# Side-chain mutations in a nanobody against ribonuclease H

The surface of ribonuclease H that this nanobody covers consists of tryptophan-bearing helices and a neighbouring loop of small residues. Every structure and binding outcome described here is computed rather than measured.

Target sequence: MSPEHPEGDYAYTDGSSLENANPNGGPGGVGVHARINGEIKEWGIGYHKTTNNRMEIRAVIFILEQFEEPTKITVFTDSQYTIDAITKWIHGWKRNNWITGAGLPVKNKDLFEKLDALMKLHDVTLSKVKGHSGIPGNEAADKLAGDAARAPTMDDEGFIPPSQQPKPPPGYTPWWKQRKK

Starting nanobody sequence: QVQLVESGGGLVQAGGSLRLSCAASGFTFSTYLMAWFRRAPGKEREFVAAIIGNGETTYYTDSVKGRFTISRDHAKNTVSLQMNSLRPEDTAVYYCARLYPESPDLTEGYVDYWGQGTRVTVSA

Structure prediction before any mutation:
Amino acid sequence: MSPEHPEGDYAYTDGSSLENANPNGGPGGVGVHARINGEIKEWGIGYHKTTNNRMEIRAVIFILEQFEEPTKITVFTDSQYTIDAITKWIHGWKRNNWITGAGLPVKNKDLFEKLDALMKLHDVTLSKVKGHSGIPGNEAADKLAGDAARAPTMDDEGFIPPSQQPKPPPGYTPWWKQRKK
Amino acid sequence: QVQLVESGGGLVQAGGSLRLSCAASGFTFSTYLMAWFRRAPGKEREFVAAIIGNGETTYYTDSVKGRFTISRDHAKNTVSLQMNSLRPEDTAVYYCARLYPESPDLTEGYVDYWGQGTRVTVSA
Repeated sequence: MSPEHPEGDYAYTDGSSLENANPNGGPGGVGVHARINGEIKEWGIGYHKTTNNRMEIRAVIFILEQFEEPTKITVFTDSQYTIDAITKWIHGWKRNNWITGAGLPVKNKDLFEKLDALMKLHDVTLSKVKGHSGIPGNEAADKLAGDAARAPTMDDEGFIPPSQQPKPPPGYTPWWKQRKK
Repeated sequence: QVQLVESGGGLVQAGGSLRLSCAASGFTFSTYLMAWFRRAPGKEREFVAAIIGNGETTYYTDSVKGRFTISRDHAKNTVSLQMNSLRPEDTAVYYCARLYPESPDLTEGYVDYWGQGTRVTVSA
């Protein structure tokens, strides 16, 4: 028996985007390969118009939503963006009314608020895995996400293309003008 | 391999000008926020100016506003700081920095990658 995973429940998550360089979004997919109560379960969910970062976040949201009760689980992602956001940046965002240091609205606030709530509900260990590392669970999640992106079925509720993003709130004071505190 | 290489520092008399340059490589320049920080002798490193990688939006600390201009060149992956009307209090080591645009603030704790710095000395 290989001890390559933590004991208990785990999930490998991945997000994919077919037009990741397109700022207005394109087809994308969520892929999840999980062991829940000793049973392997897999999901692929395709989205018509989204971004790679949104798919990475949604993949973690998706697996955490599969539990009806507070659960201990290890979740693997190759998204440093997702890890940094939920473990580090979110604290500053909340204090600054979800405005970045550059004075722009935080992107993907809708998903990060949802993920933050799920992280508090469950006992989640969020771990980095290197993409394309040869780990079977990660390769399975990657394939599921890619396949789903090529067959989208869902709308990414809350995705706002950059051309439609709101401007900074009136009266915003940049962080560097606030540092006298 | 991410690299930020500053140049253009030196000795200048008060009222003079210098242009700093930062050559960036190993990443997609337009997706990051680029900034200049400085450390004066005996002081902590402080924010000077920033430019958002995909636009012309710029920010300046109050003490340099109107005297310094940050700019970038997409073709050469460089960010520059034109420093005019220099004062002795501008004497510092100047650092090129890369940040994610999502960072909650532009303090040094959120800087993702630093250059080695270039020294600017402004004599009275």

Numbering is sequential along each chain and follows no antibody scheme. The binder's third complementarity-determining region (CDR3) supplies most of the starting interface: Tyr100, Glu102, Pro104 and Tyr110 gather around target Trp89, while Asp105 rests on target Trp175. From CDR2, Ile52 meets target Ala102 and Tyr59 meets target Trp176. Each candidate is made from, and compared with, the best design so far, called the parent. All mutations are in the binder.

## 1. Tyr59 to Arg and Ser103 to Asp

Here Tyr59 to Arg with Ser103 to Asp lowers predicted binding. In the parent, Tyr59 lies against target Trp176, and Ser103 shares a backbone hydrogen bond with target Gly101. The candidate has no reliable placement. New charges may suit these uncharged neighbours poorly, but the two effects cannot be separated. Neither mutation is kept.

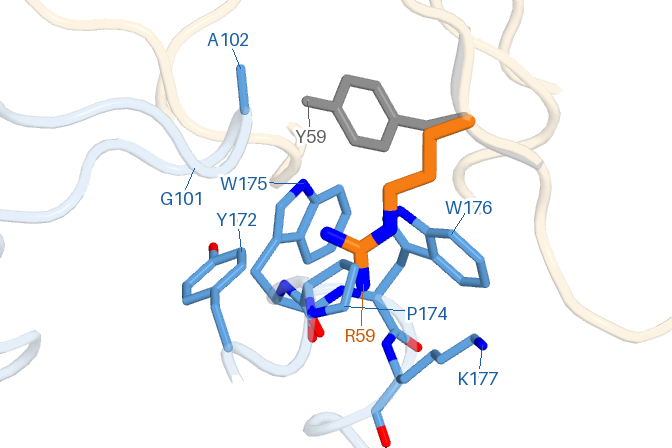
Tyr59 to Arg is overlaid on the parent's pose, with the old side chain gray, the new one orange and target residues, including Ala102 and Trp176, blue. In every panel, a dashed line is a polar contact in that particular model; a bond that most other predictions lack is treated as absent in the text.

## 2. Gly109 to Leu

Gly109 to Leu leaves the binder's modelled hold on the target looser than the parent's. This CDR3 glycine only grazes target Lys88, and the leucine's contacts are uncertain. The loop may need glycine's small size or backbone freedom, and the parent is retained.

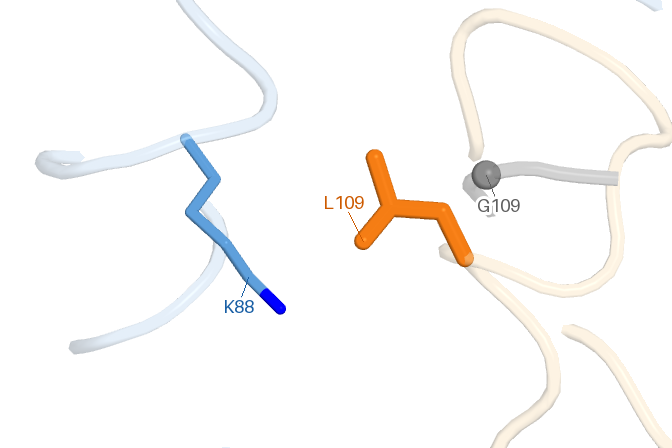
Gly109 to Leu is shown beside target Lys88.

## 3. Ser103 to Ile and Tyr110 to Leu

The predicted effect of Ser103 to Ile and Tyr110 to Leu on binding, judged against the parent, is a reduction. Ser103 bonds to target Gly101 through its backbone, while Tyr110 leans on target Lys88 and Trp89. No dependable complex emerges. Losing the aromatic ring is a plausible cost, although neither mutation is isolated, and both are dropped.

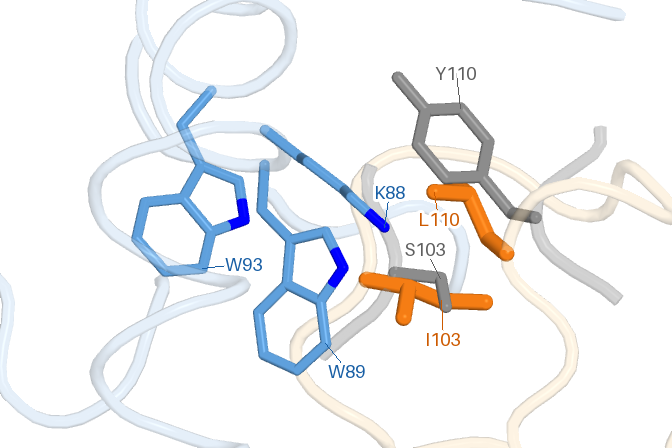
Ser103 to Ile and Tyr110 to Leu appear with target Lys88, Trp89 and Trp93.

## 4. Leu106 to Gln

With Leu106 to Gln, computed binding suffers. Leu106, in CDR3, makes no lasting contact with the target, and the glutamine cannot be placed with confidence, so contacts do not explain the result. The position may prefer a nonpolar side chain. The parent stands.

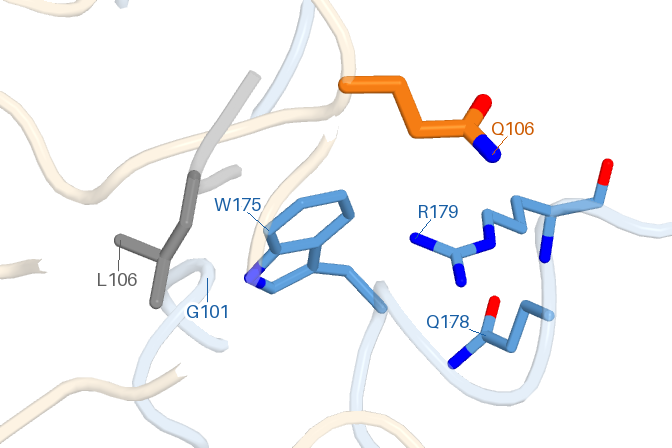
Leu106 to Gln is overlaid on the parent's pose near target Gly101 and Trp175.

## 5. Pro104 to Gln and Leu106 to Phe

If Pro104 to Gln and Leu106 to Phe are made, binding is expected to be poorer. Pro104 nestles against target Trp89, Gly92 and Trp93, and its backbone bonds to that of target Gly101. The candidate's binding mode is unresolved. A flexible, polar glutamine may fill this niche badly, but the pairing hides each mutation's own effect, and the candidate is set aside.

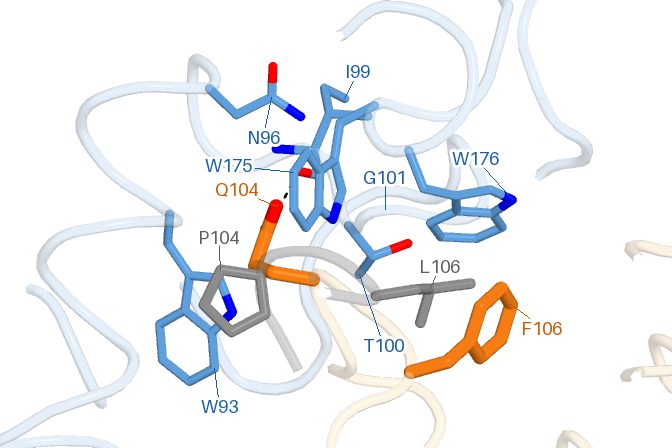
Pro104 to Gln and Leu106 to Phe are drawn with target Trp93, Gly101, Trp175 and Trp176.

## 6. Pro104 to Leu

If we introduce Pro104 to Leu, we see looser predicted binding. The proline's seat between target Trp89 and Trp93 gives way to an uncertain arrangement. Because leucine is also nonpolar, hydrophobicity alone seems insufficient, and the ring's compact shape or its restraint on the backbone may matter. Proline stays.

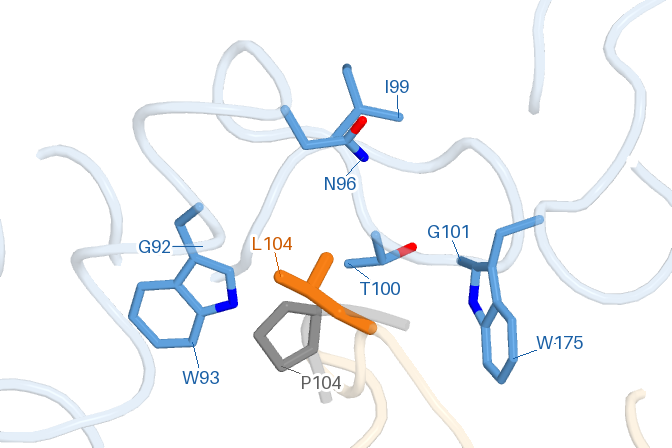
Pro104 to Leu is shown among target Gly92, Trp93, Ile99 and Gly101.

## 7. Tyr100 to Trp and Leu106 to Asn

Here Tyr100 to Trp with Leu106 to Asn weakens modelled binding. Tyr100 touches target Trp89 in the parent, Leu106 has no steady partner, and neither replacement can be located reliably. Asparagine echoes the polar change in candidate 4, though the bulkier tryptophan could also contribute. Both are discarded.

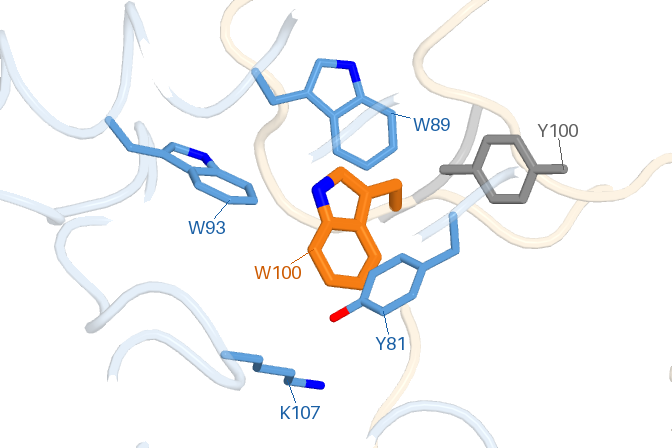
Tyr100 to Trp appears with target Tyr81, Trp89, Trp93 and Lys107.

## 8. Glu102 to Asp

Glu102 to Asp is predicted to leave the binder with a looser hold than the parent has. Glu102 lies along target Tyr81 and Trp89, and its backbone hydrogen-bonds to target Trp93. The candidate yields no trustworthy contacts. Aspartate preserves the charge but is one methylene shorter, which suggests that reach matters here. Glutamate is retained.

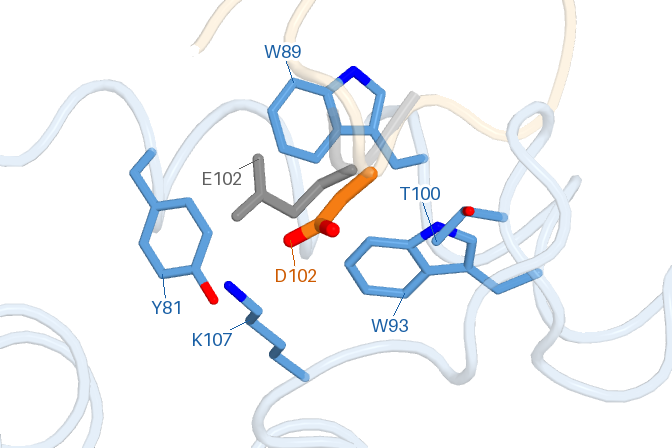
Glu102 to Asp is drawn beside target Tyr81, Trp89, Trp93 and Lys107.

## 9. Pro104 to Asn

The effect of Pro104 to Asn on computed binding, relative to the parent, is a reduction. Proline's fit against target Trp89, Gly92 and Trp93 has no well-defined counterpart in the candidate. Asparagine is closer to proline in size than glutamine or leucine is, so the missing ring seems a likelier common cause than bulk. The parent is unchanged.

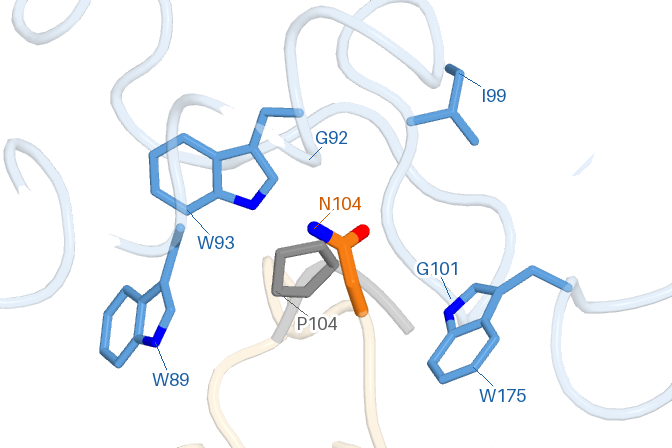
Pro104 to Asn is shown with target Trp89, Gly92 and Trp93.

## 10. Leu33 to Lys and Gly109 to Glu

With Leu33 to Lys and Gly109 to Glu, predicted binding suffers. Leu33, in CDR1, only brushes target Ala102, as Gly109 does target Lys88. Glutamate could in principle pair with that lysine, but the modelled complex is too uncertain to support this. Such slight contacts do not explain the loss, and neither mutation advances.

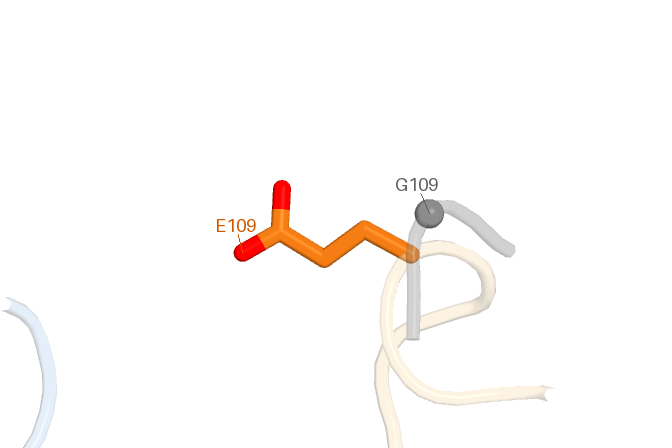
Gly109 to Glu is overlaid on the parent's pose, with no target residue near enough to draw.

## 11. Ser103 to Arg and Asp105 to Tyr

If Ser103 to Arg and Asp105 to Tyr are made, the expected result is poorer binding. The original residues flank Pro104, with Ser103 bonding to the backbone of target Gly101 and Asp105 resting on target Trp175. The candidate finds no convincing position. Either larger side chain might crowd this part of CDR3, and the starting design remains the parent.

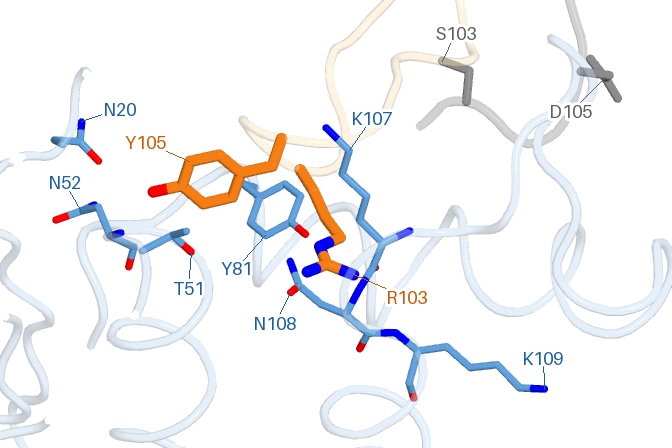
Ser103 to Arg and Asp105 to Tyr are overlaid on the parent's pose, with target residues including Asn52, Tyr81 and Lys107.

## 12. Leu106 to Phe

If we introduce Leu106 to Phe alone, we see tighter predicted binding. Where leucine had no steady partner, phenylalanine lies against target Gly101, Ala102 and Trp176, although binder Ile52 loses its contact with target Ala102. The broad ring appears to bridge the target's loop and a helical tryptophan. The loss in candidate 5 therefore points to Pro104 to Gln. This candidate becomes the parent.

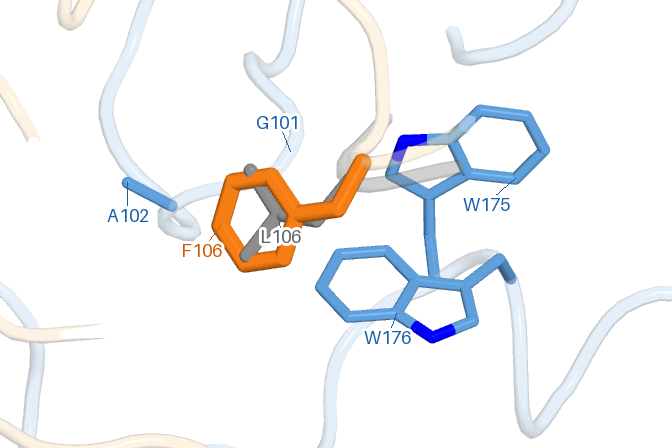
Leu106 to Phe is shown with target Gly101, Ala102, Trp175 and Trp176.

## 13. Pro104 to Trp

Here Pro104 to Trp sharply lowers predicted binding. In the new parent, Pro104 still sits against target Trp89, Gly92 and Trp93, with backbone hydrogen bonds to target Gly101 and Trp175. The candidate cannot be positioned reliably. Tryptophan removes proline's backbone restraint and probably overfills the niche as well, so it is not kept.

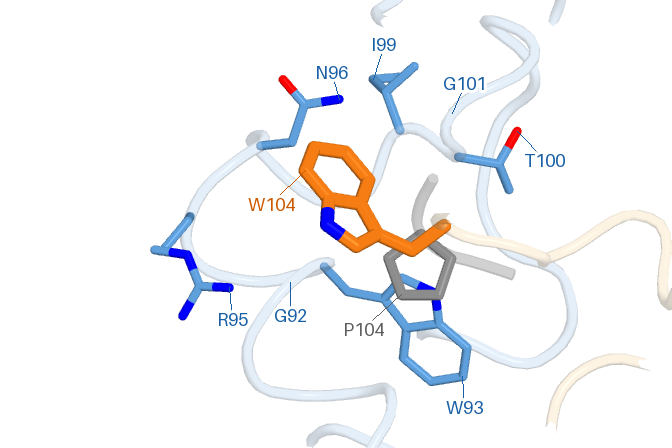
Pro104 to Trp appears among target Gly92, Trp93, Arg95 and Gly101.

## 14. Tyr59 to Phe and Ser103 to Val

Tyr59 to Phe and Ser103 to Val leave the modelled hold far tighter than the parent's. In this parent, Tyr59 touches target Ala102 and hydrogen-bonds to its backbone; phenylalanine gives up the bond but keeps the packing. Val103 preserves the backbone bond to target Gly101 and adds contact with target Trp89.

The added nonpolar packing may explain the gain, but neither mutation is tested alone. The similar isoleucine in candidate 3 came with the loss of Tyr110, which may have masked any benefit. Both mutations are carried forward.

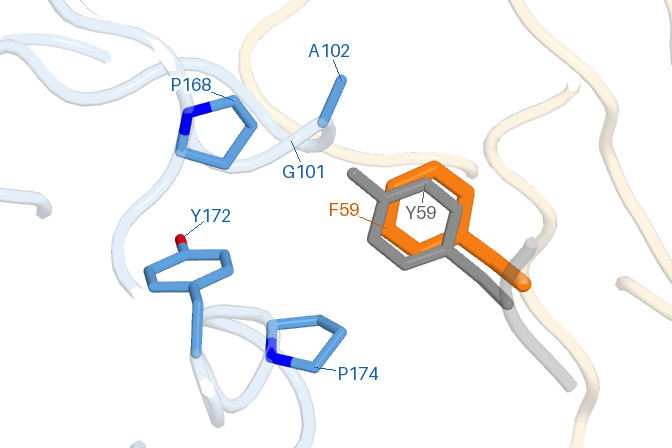
Tyr59 to Phe is drawn with target Ala102, Pro168, Tyr172 and Pro174.

## 15. Tyr110 to Phe

The computed effect of Tyr110 to Phe on binding, judged against the parent, is a reduction. Both rings lie against target Trp89, so the contacts leave the difference unexplained. The hydroxyl may suit the polar surroundings near target Lys88, and tyrosine stays.

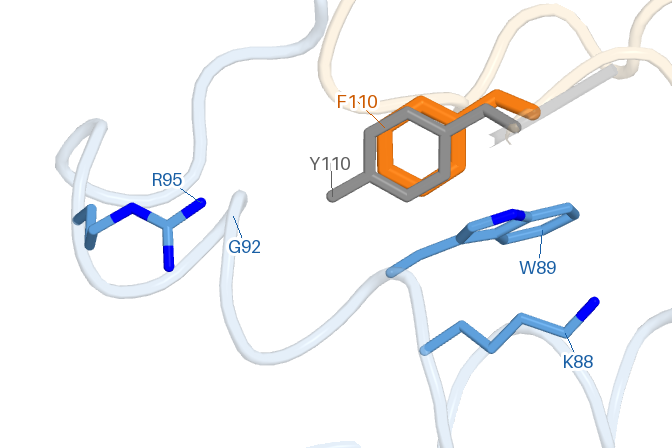
Tyr110 to Phe is shown beside target Lys88, Trp89, Gly92 and Arg95.

## 16. Tyr100 to Asp

With Tyr100 to Asp, predicted binding improves. Aspartate touches target Trp89 as tyrosine did, and the contact changes fall on binder Glu102, which leaves target Tyr81 to lie against target Lys107 and hydrogen-bond to its backbone. A smaller or negatively charged residue at position 100 may encourage this shift. The mutation is kept.

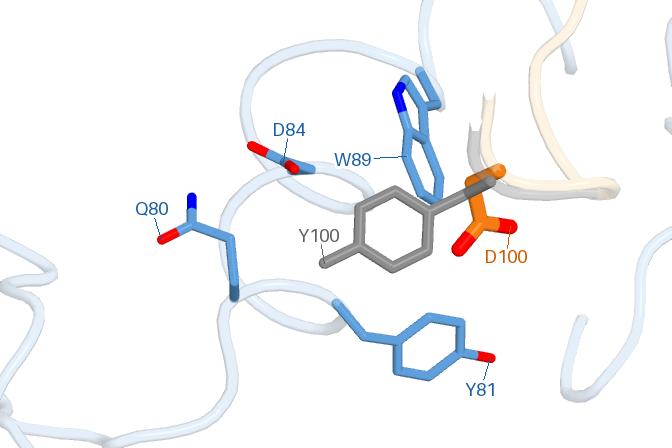
Tyr100 to Asp appears with target Gln80, Tyr81, Asp84 and Trp89.

## The resulting design and the target's preferences

Candidate 16 is the best overall and is predicted to bind far better than the starting design. It carries Tyr59 to Phe, Tyr100 to Asp, Ser103 to Val and Leu106 to Phe.

Final nanobody sequence: QVQLVESGGGLVQAGGSLRLSCAASGFTFSTYLMAWFRRAPGKEREFVAAIIGNGETTFYTDSVKGRFTISRDHAKNTVSLQMNSLRPEDTAVYYCARLDPEVPDFTEGYVDYWGQGTRVTVSA

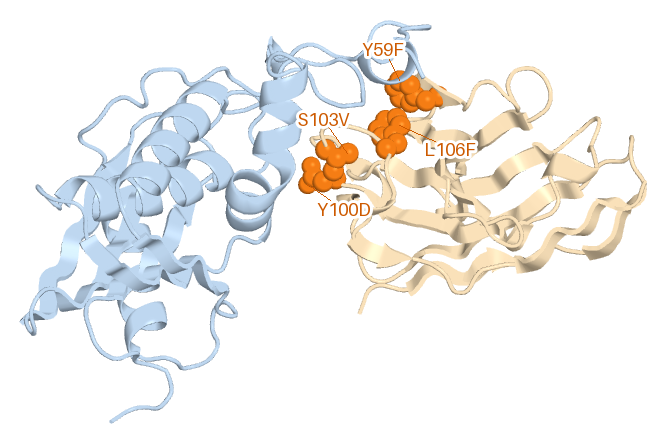
The whole final complex is shown with the target pale blue, the binder pale orange and the side chains that differ from the start as orange spheres.

The predictions favor a CDR3 that wraps target Trp89 and pairs its backbone with target Gly101. At its centre, binder position 104 calls for proline, and position 106 does best with a phenylalanine reaching target Ala102 and Trp176. Around these, the preferred binder residues are a small, acidic Asp100, the longer Glu102 and a Tyr110 that keeps its hydroxyl. Nonpolar Val103 and Phe59 are favored as a pair, with Phe59 covering target Ala102 and Pro174. The framework adds contacts that no mutation tests, including Phe47 against target Trp176 and a salt bridge from Asp62 to target Lys177.

The predictions disfavor replacing binder Pro104, shortening Glu102, enlarging Gly109 or placing a polar amide at position 106. Charges at binder positions 33, 59 and 103, and larger rings at 100 and 105, also accompany weaker predicted binding, but appear only in paired mutations and so are less certain liabilities. Overall, the models favor nonpolar side chains fitted closely to the target's tryptophans and adjoining loop, with the backbone hydrogen bonds of CDR3 left intact.